Researcher: The target is the bifunctional protein PyrR from Clostridium botulinum: MELKSTLLDDKAIKRTLIRISHEIIERNKGIEDIVLIGIKRRGYPLAQRIAEHIEGIEGSKVDVGYVDITLYRDDLTIVEKDPTVKSIDIETTIKDKKVILVDDVLYTCRTVRAAIDAVMDLDRPEGIQLAVLIDRGHKELPIRADYVGKNIPTSKNEVIKVMLNEIDGEDSVKIYDSIN

The starting design is a 70-residue minibinder: GEEDLTPEESAALAARYRPQIRALMRQLAGTRSPKKKRQVAYLRGLAEEYPGDYEILMHTVMRLRRLVAQ

Predicted structure:
């Protein structure tokens, strides 16, 4: 893959997450019934950062957890059980809560659909919203993010990579051409 | 889209929000609420870090007004 450009640096990512945090508070008229669930891997540190900004703005903590659906896609073991039962790690109930799923990139919506299934299998929330840092287009399902950091129209041979300090040792969003 | 502001409109909004933030901060200076003190400090930090970002300044004004009203 060949680097085409850097779309966001560390300061731009921070500014964008602060904006998303304000939008979440405004759209929900507060934070009393909100739970953030990050879609691993990179949705989780993003959700944690958003929760920290919300705490600064509102003065109260927001519950944050994660969902891991990677085993569904990468597991070669024959599974007789429903593979949509995922590891959701959250210390509060989600029943009647406003669940906000957080991910780094929205592409075909297939990862988000799997995360929605995992949430619904766990309990019945009041509703599910979606926040993504990047919407790159090419959705294959009728699913839209409620909060978008940046809309970056791409061709199918372009790849967007989000790098986060917690995982990758730097904060950046870069676009690559997958064809040399 | 239609939601995007011109650079001139963005600068004008940022300039209008900064005095409002200062006035709201003065109204909150005497608060005895530890929670409000932390929220005000956080919001002041955002406004100082992003003094030309009209969206952050707008949100700061909205949040400070809610704190004054409480």
């Amino acid at each position: 893959m060949e680097l085409k450009s850097t779309l966001l640096d560390d300061k731009a990512i921070k500014r964008t997450l602060i904006r998303i945090s304000h939008e979440i508070i405004e759209r929900n008229k507060g934070i009393e019934d909100i739970v953030l669930i990050g879609i691993k891997r990179r949705g989780y540190p993003l959700a944690q950062r958003i929760a920290e900004h919300i705490e600064g703005i509102e003065g109260s903590k927001v519950d944050v957890g994660y969902v891991d659906i990677t085993l569904y896609r990468d597991d070669l073991t024959i599974v007789e059980k429903d593979p949509t039962v995922k590891s959701i790690d959250i210390e509060t109930t989600i029943k009647d809560k406003k669940v906000i799923l957080v991910d780094d990139v929205l592409y075909t919506c297939r990862t988000v659909r799997a995360a929605i299934d995992a949430v619904m299998d766990l309990d019945r929330p009041e509703g599910i919203q979606l926040a993504v840092l990047i919407d790159r287009g090419h959705k294959e399902l009728p699913i839209r993010a409620d909060y978008v950091g940046k809309n970056i129209p791409t061709s199918k041979n372009e790849v967007i990579k989000v790098m986060l300090n917690e995982i990758d040792g730097e904060d950046s969003v870069k676009i690559y051409d997958s064809i040399n | 889209g239609e939601e995007d502001l011109t650079p001139e409109e963005s600068a004008a909004l940022a300039a209008r929000y900064r005095p409002q933030i200062r006035a709201l901060m003065r109204q909150l200076a005497g608060t005895r609420s530890p929670k409000k003190k932390r929220q005000v400090a956080y919001l002041r930090g955002l406004a100082e870090e992003y003094p030309g970002d009209y969206e952050i300044l707008m949100h700061t004004v909205m949040r400070l007004r809610r704190l004054v009203a409480q």

Modeller: Every structure and binding outcome here comes from computation, not from experiment.

Researcher: What does Tyr42Leu do? In the binder's second helix, Tyr42 hydrogen-bonds to the target's His53 and rests against its Gly56 and Ile57.

Modeller: Computed binding goes down, and the mutant cannot be placed reliably on the target. Leucine has neither the hydroxyl nor the broad ring, so it probably cannot span that patch. Tyr42 stays.

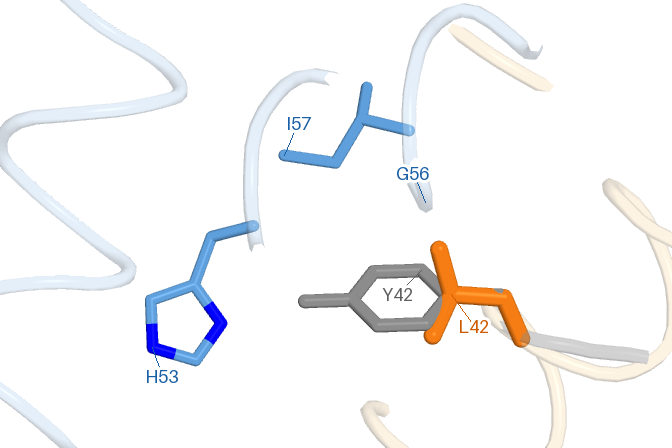
Tyr42Leu overlaid on the earlier pose, with the old side chain gray, the new one orange, and target His53, Gly56 and Ile57 blue. Here and below, any dashes link polar atoms that lie close in one sampled model; the text follows the consensus of the predictions, so the two can differ.

Researcher: And Lys35Arg/Tyr42Arg? This replaces the same tyrosine along with binder Lys35, which touches target Gly59 and hydrogen-bonds to Ser60.

Modeller: The pair lowers computed binding and leaves the binding mode uncertain. Losing the tyrosine may be enough to explain that, but the two effects cannot be separated.

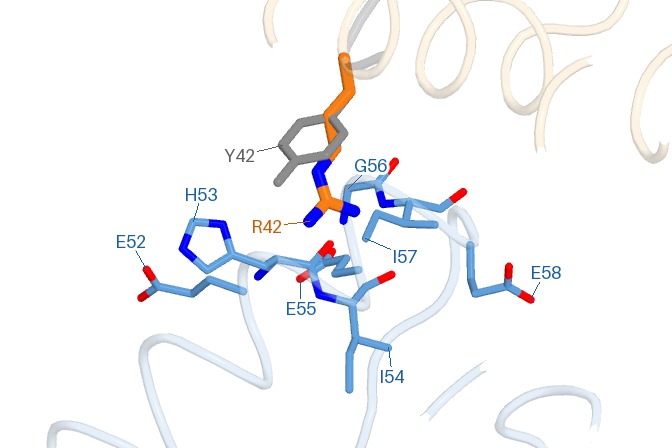
Tyr42Arg overlaid on the earlier pose, beside target residues Glu52 to Glu58.

Researcher: Binder Gln39, also in the second helix, hydrogen-bonds to the backbone of target Ile57 and Glu58 and lies against Glu58 and Gly59. What about Gln39Arg?

Modeller: Computed binding is about the same. Arginine keeps these contacts except the hydrogen bond to Glu58, which apparently makes it an adequate substitute. The start remains the best design so far.

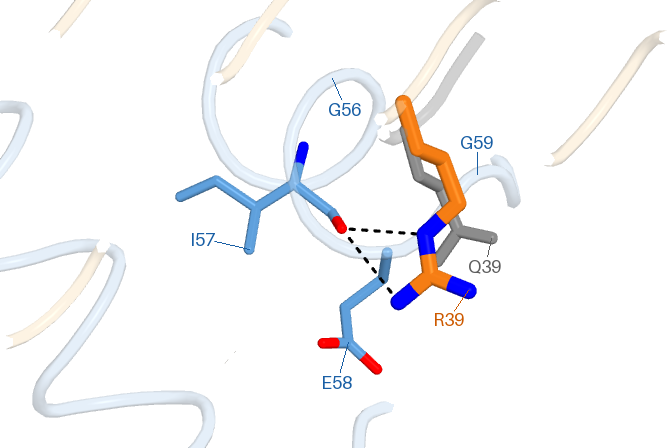
Gln39Arg with target Gly56, Ile57, Glu58 and Gly59.

Researcher: How does Lys35Arg/Glu49Phe fare? Besides the lysine near target Gly59 and Ser60, it changes binder Glu49, which leans on target Lys14 and forms a salt bridge with it.

Modeller: Computed binding drops, and no dependable complex emerges. Phenylalanine cannot pair with a positive charge, a plausible cause, though the arginine could contribute. Neither swap is kept.

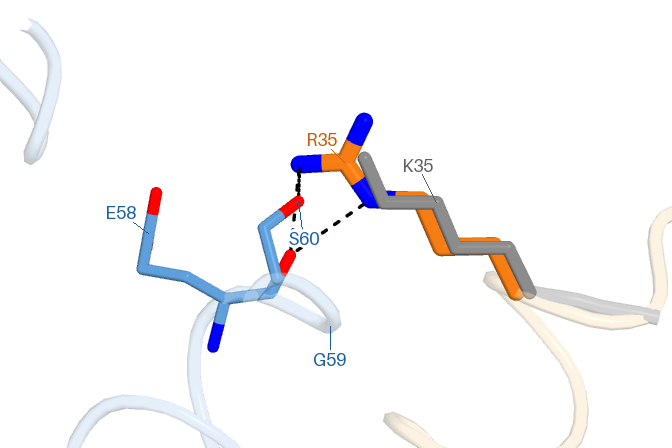
Lys35Arg with target Glu58, Gly59 and Ser60.

Researcher: Suppose only that partner of target Lys14 changes, as in Glu49Trp.

Modeller: Again computed binding goes down, with the binder's placement unclear. This single swap suggests that an aromatic surface is a poor exchange for a negative charge beside that lysine.

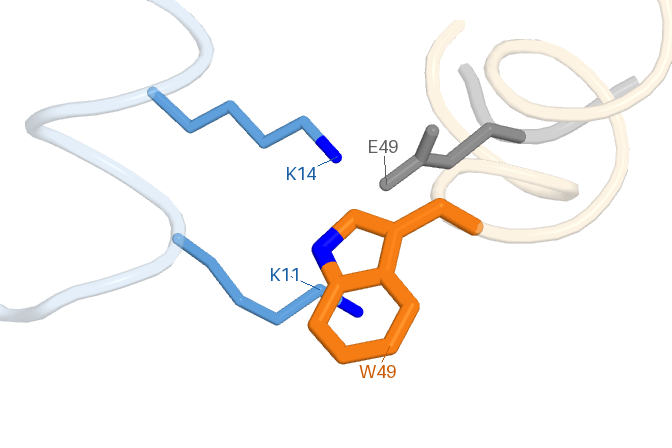
Glu49Trp with target Lys11 and Lys14.

Researcher: What about Tyr50Phe/Ile56Leu? Tyr50, in a binder loop, sits against target Arg15, which Ile56 in the binder's third helix only grazes.

Modeller: Computed binding goes up, making this the best design so far. Phe50 touches the target's Lys11 and Lys14 as well as Arg15, and Leu56 reaches its Ile18. Without the hydroxyl, the ring may settle better along the carbon stems of those basic side chains, while leucine's different branching may improve the hydrophobic fit. Both swaps carry forward, and neither can be credited alone.

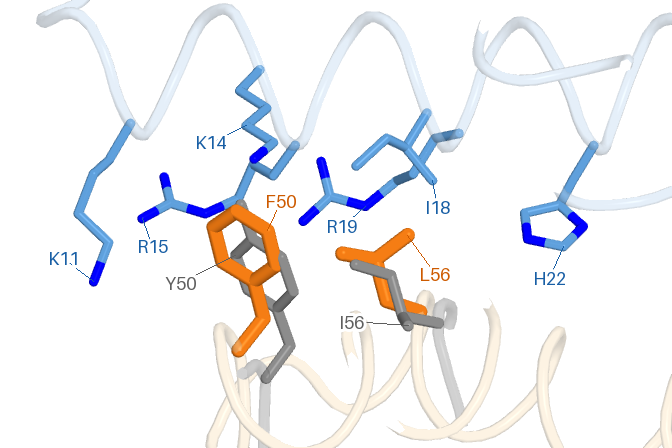
Tyr50Phe/Ile56Leu with target Lys11, Lys14, Arg15, Ile18, Arg19 and His22.

Researcher: On that background, what does Gln39His do? The glutamine still holds the backbone of target Ile57 and Glu58.

Modeller: Computed binding falls sharply, and the mutant has no trustworthy placement. Glutamine and arginine both carry hydrogen-bond donors on flexible chains, whereas histidine's shorter, stiffer side chain may not meet that backbone at a suitable angle.

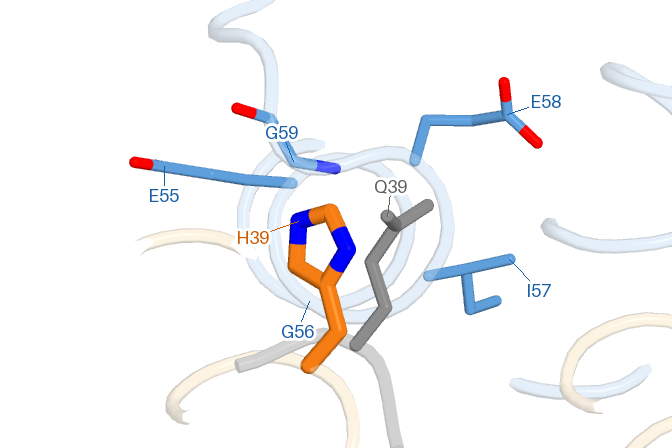
Gln39His beside target residues Glu55 to Gly59.

Researcher: And Phe50Ser, replacing the binder ring that lies across target Lys11, Lys14 and Arg15?

Modeller: That brings a large drop in computed binding, with no reliable structure for the complex. Small, polar serine probably cannot cover the surface that the ring does. Phe50 stays.

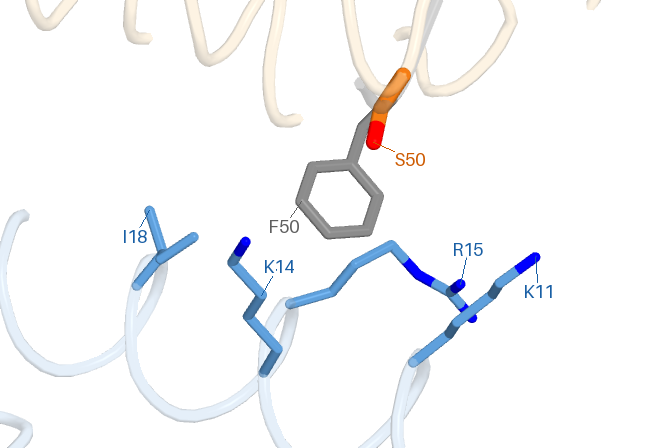
Phe50Ser with target Lys11, Lys14, Arg15 and Ile18.

Researcher: Tyr42Ser puts another hydroxyl-bearing residue where the binder's tyrosine meets target His53, Gly56 and Ile57. What happens?

Modeller: Computed binding goes far down, and where the binder sits becomes uncertain. A hydroxyl alone seems insufficient, presumably because the ring supplies both reach and contact surface.

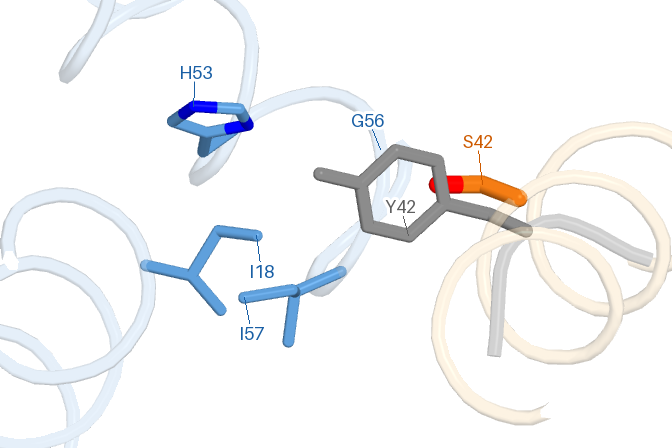
Tyr42Ser with target Ile18, His53, Gly56 and Ile57.

Researcher: Arg66, in the binder's third helix, has no consistent contact with the target. How does Arg66Lys compare?

Modeller: Computed binding holds roughly level. The lysine just brushes target Glu26. Elsewhere, binder Lys35 regains a hydrogen bond to target Ser60, while binder Arg63 loses one to the backbone of target His22. Keeping the charge at a peripheral position probably disturbs little, and the swap is not carried forward.

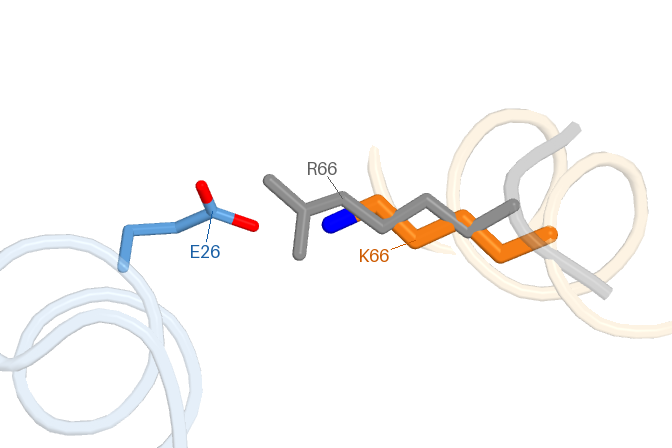
Arg66Lys with target Glu26.

Researcher: What about Leu46Val, in the binder's second helix, where leucine rests on target Ile18?

Modeller: Computed binding rises greatly, and this mutant becomes the best design so far. Valine still touches Ile18. Binder Tyr42 now lies against target His53 as well as hydrogen-bonding to it, while binder Arg63 loses its bond to the target's His22 backbone and its salt bridge with Glu26. A shorter side chain may let the helix seat more snugly, but the contacts do not fully explain so large a gain.

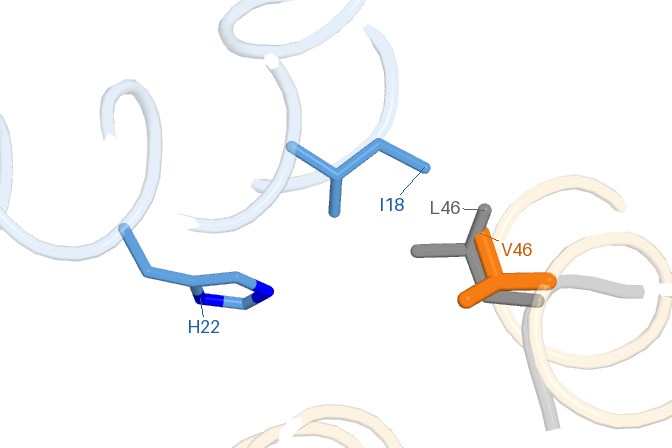
Leu46Val with target Ile18 and His22.

Researcher: With Val46 in place, what comes of Tyr42Arg/Phe50Trp? The tyrosine contacts target His53, Gly56 and Ile57, and the phenylalanine target Lys11, Lys14 and Arg15.

Modeller: Computed binding goes down steeply, without a credible arrangement of the two chains. That fits the other losses seen when Tyr42 is replaced. Tryptophan might also be too bulky, but this pair cannot show that.

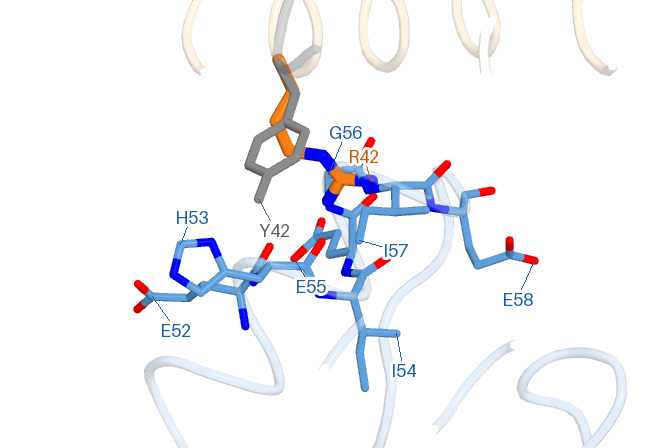
Tyr42Arg superimposed on the earlier pose, with target residues Glu52 to Glu58.

Researcher: And Lys35Gln/Leu56Gln? At this point binder Lys35 touches target Gly59, and binder Leu56 touches target Arg15 and Ile18.

Modeller: Computed binding is much lower, so neither swap is kept. Yet both glutamines preserve those contacts, and Gln56 adds a hydrogen bond to the backbone of target Arg15, so the contacts alone do not explain it. Burying a polar amide beside Ile18 may cost more than that bond returns, or the lost charge at binder position 35 may matter.

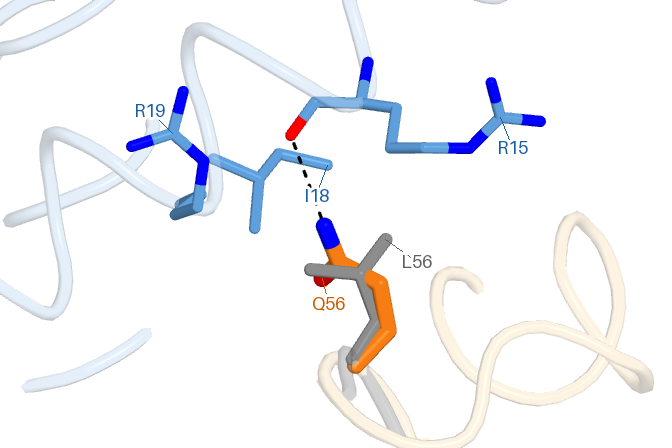
Leu56Gln with target Arg15, Ile18 and Arg19.

Researcher: Arg63, in the binder's third helix, now leans on target Ile57 and forms a salt bridge with Glu58. What does Arg63Val do?

Modeller: It raises computed binding and gives the best design so far. Valine keeps the contact with Ile57, and binder Arg66 takes over the salt bridge to Glu58. A compact hydrophobic residue probably suits the isoleucine, while the arginine a helical turn away satisfies the charge.

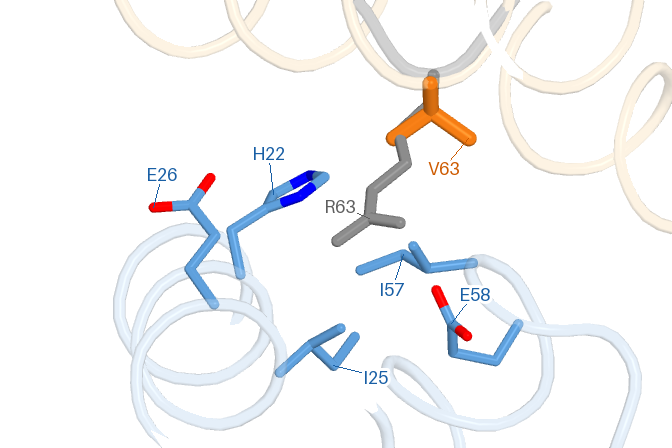
Arg63Val with target His22, Ile25, Glu26, Ile57 and Glu58.

Researcher: What about Lys35His on that design, where the binder's lysine lies against target Gly59?

Modeller: Computed binding goes down, although histidine makes a hydrogen bond to the Gly59 backbone. Lysine's length or positive charge may suit this loop, next to target Glu58, better than the ring does. Lys35 stays.

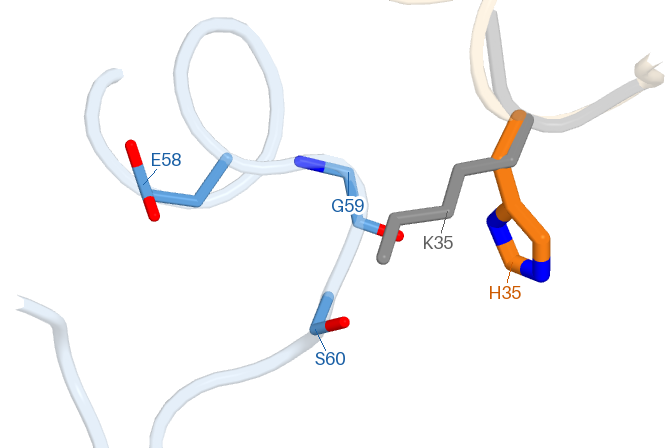
Lys35His with target Glu58, Gly59 and Ser60.

Researcher: How does Tyr42Ser behave with both valines present? The binder's tyrosine still meets target His53, Gly56 and Ile57.

Modeller: Once more computed binding falls a long way, and the complex cannot be modelled with confidence. The valines apparently do not make up for the missing ring.

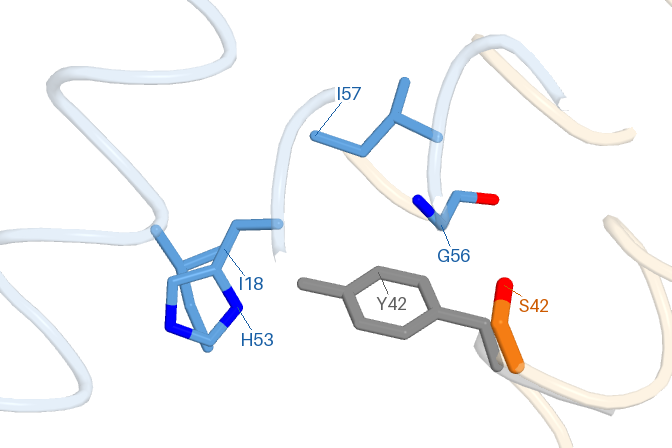
Tyr42Ser overlaid on the earlier pose, with target Ile18, His53, Gly56 and Ile57.

Researcher: Which design ranks highest overall?

Modeller: The one carrying Leu46Val/Tyr50Phe/Ile56Leu/Arg63Val. Its computed binding is far above the start's, and its interface is predicted with confidence. Its sequence is: GEEDLTPEESAALAARYRPQIRALMRQLAGTRSPKKKRQVAYLRGVAEEFPGDYELLMHTVMVLRRLVAQ

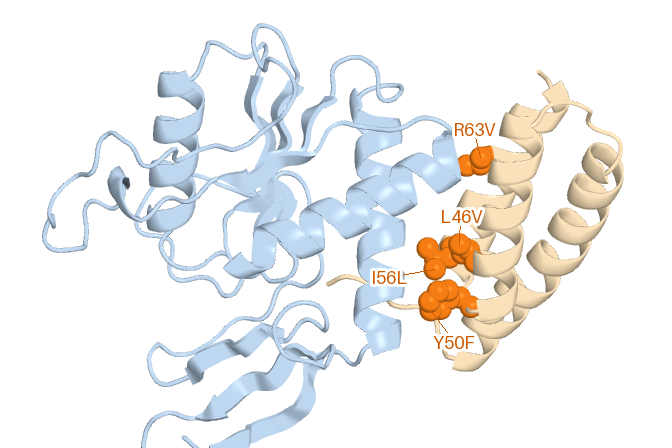
The whole final complex, with the target pale blue, the binder pale orange, and side chains that differ from the start as orange spheres.

Researcher: So what does this target want from a binder?

Modeller: The predictions favor modestly sized hydrophobic side chains against the target's isoleucines: binder Val46 and Leu56 at Ile18, and binder Val63 at Ile57. They also favor two binder rings, Tyr42 against target His53, Gly56 and Ile57, and Phe50 across target Lys11, Lys14 and Arg15, though the gain from Phe50 and Leu56 is known only as a pair.

Around these, the modelled interface matches charges: binder Glu49 with target Lys14, binder Asp53 with target Arg15, and binder Arg66 with target Glu58. Binder His59 meets target His22 and Glu26, but like Asp53 it is never varied. Binder position 39 suits a flexible donor to the target's backbone, either glutamine or arginine, and position 35 does best with lysine.

On the binder, the predictions argue against replacing Tyr42, shrinking Phe50 to serine, putting an aromatic residue at 49, or using histidine at 35 or 39. Less certainly, they also disfavor a polar residue at 56, even one that adds a hydrogen bond.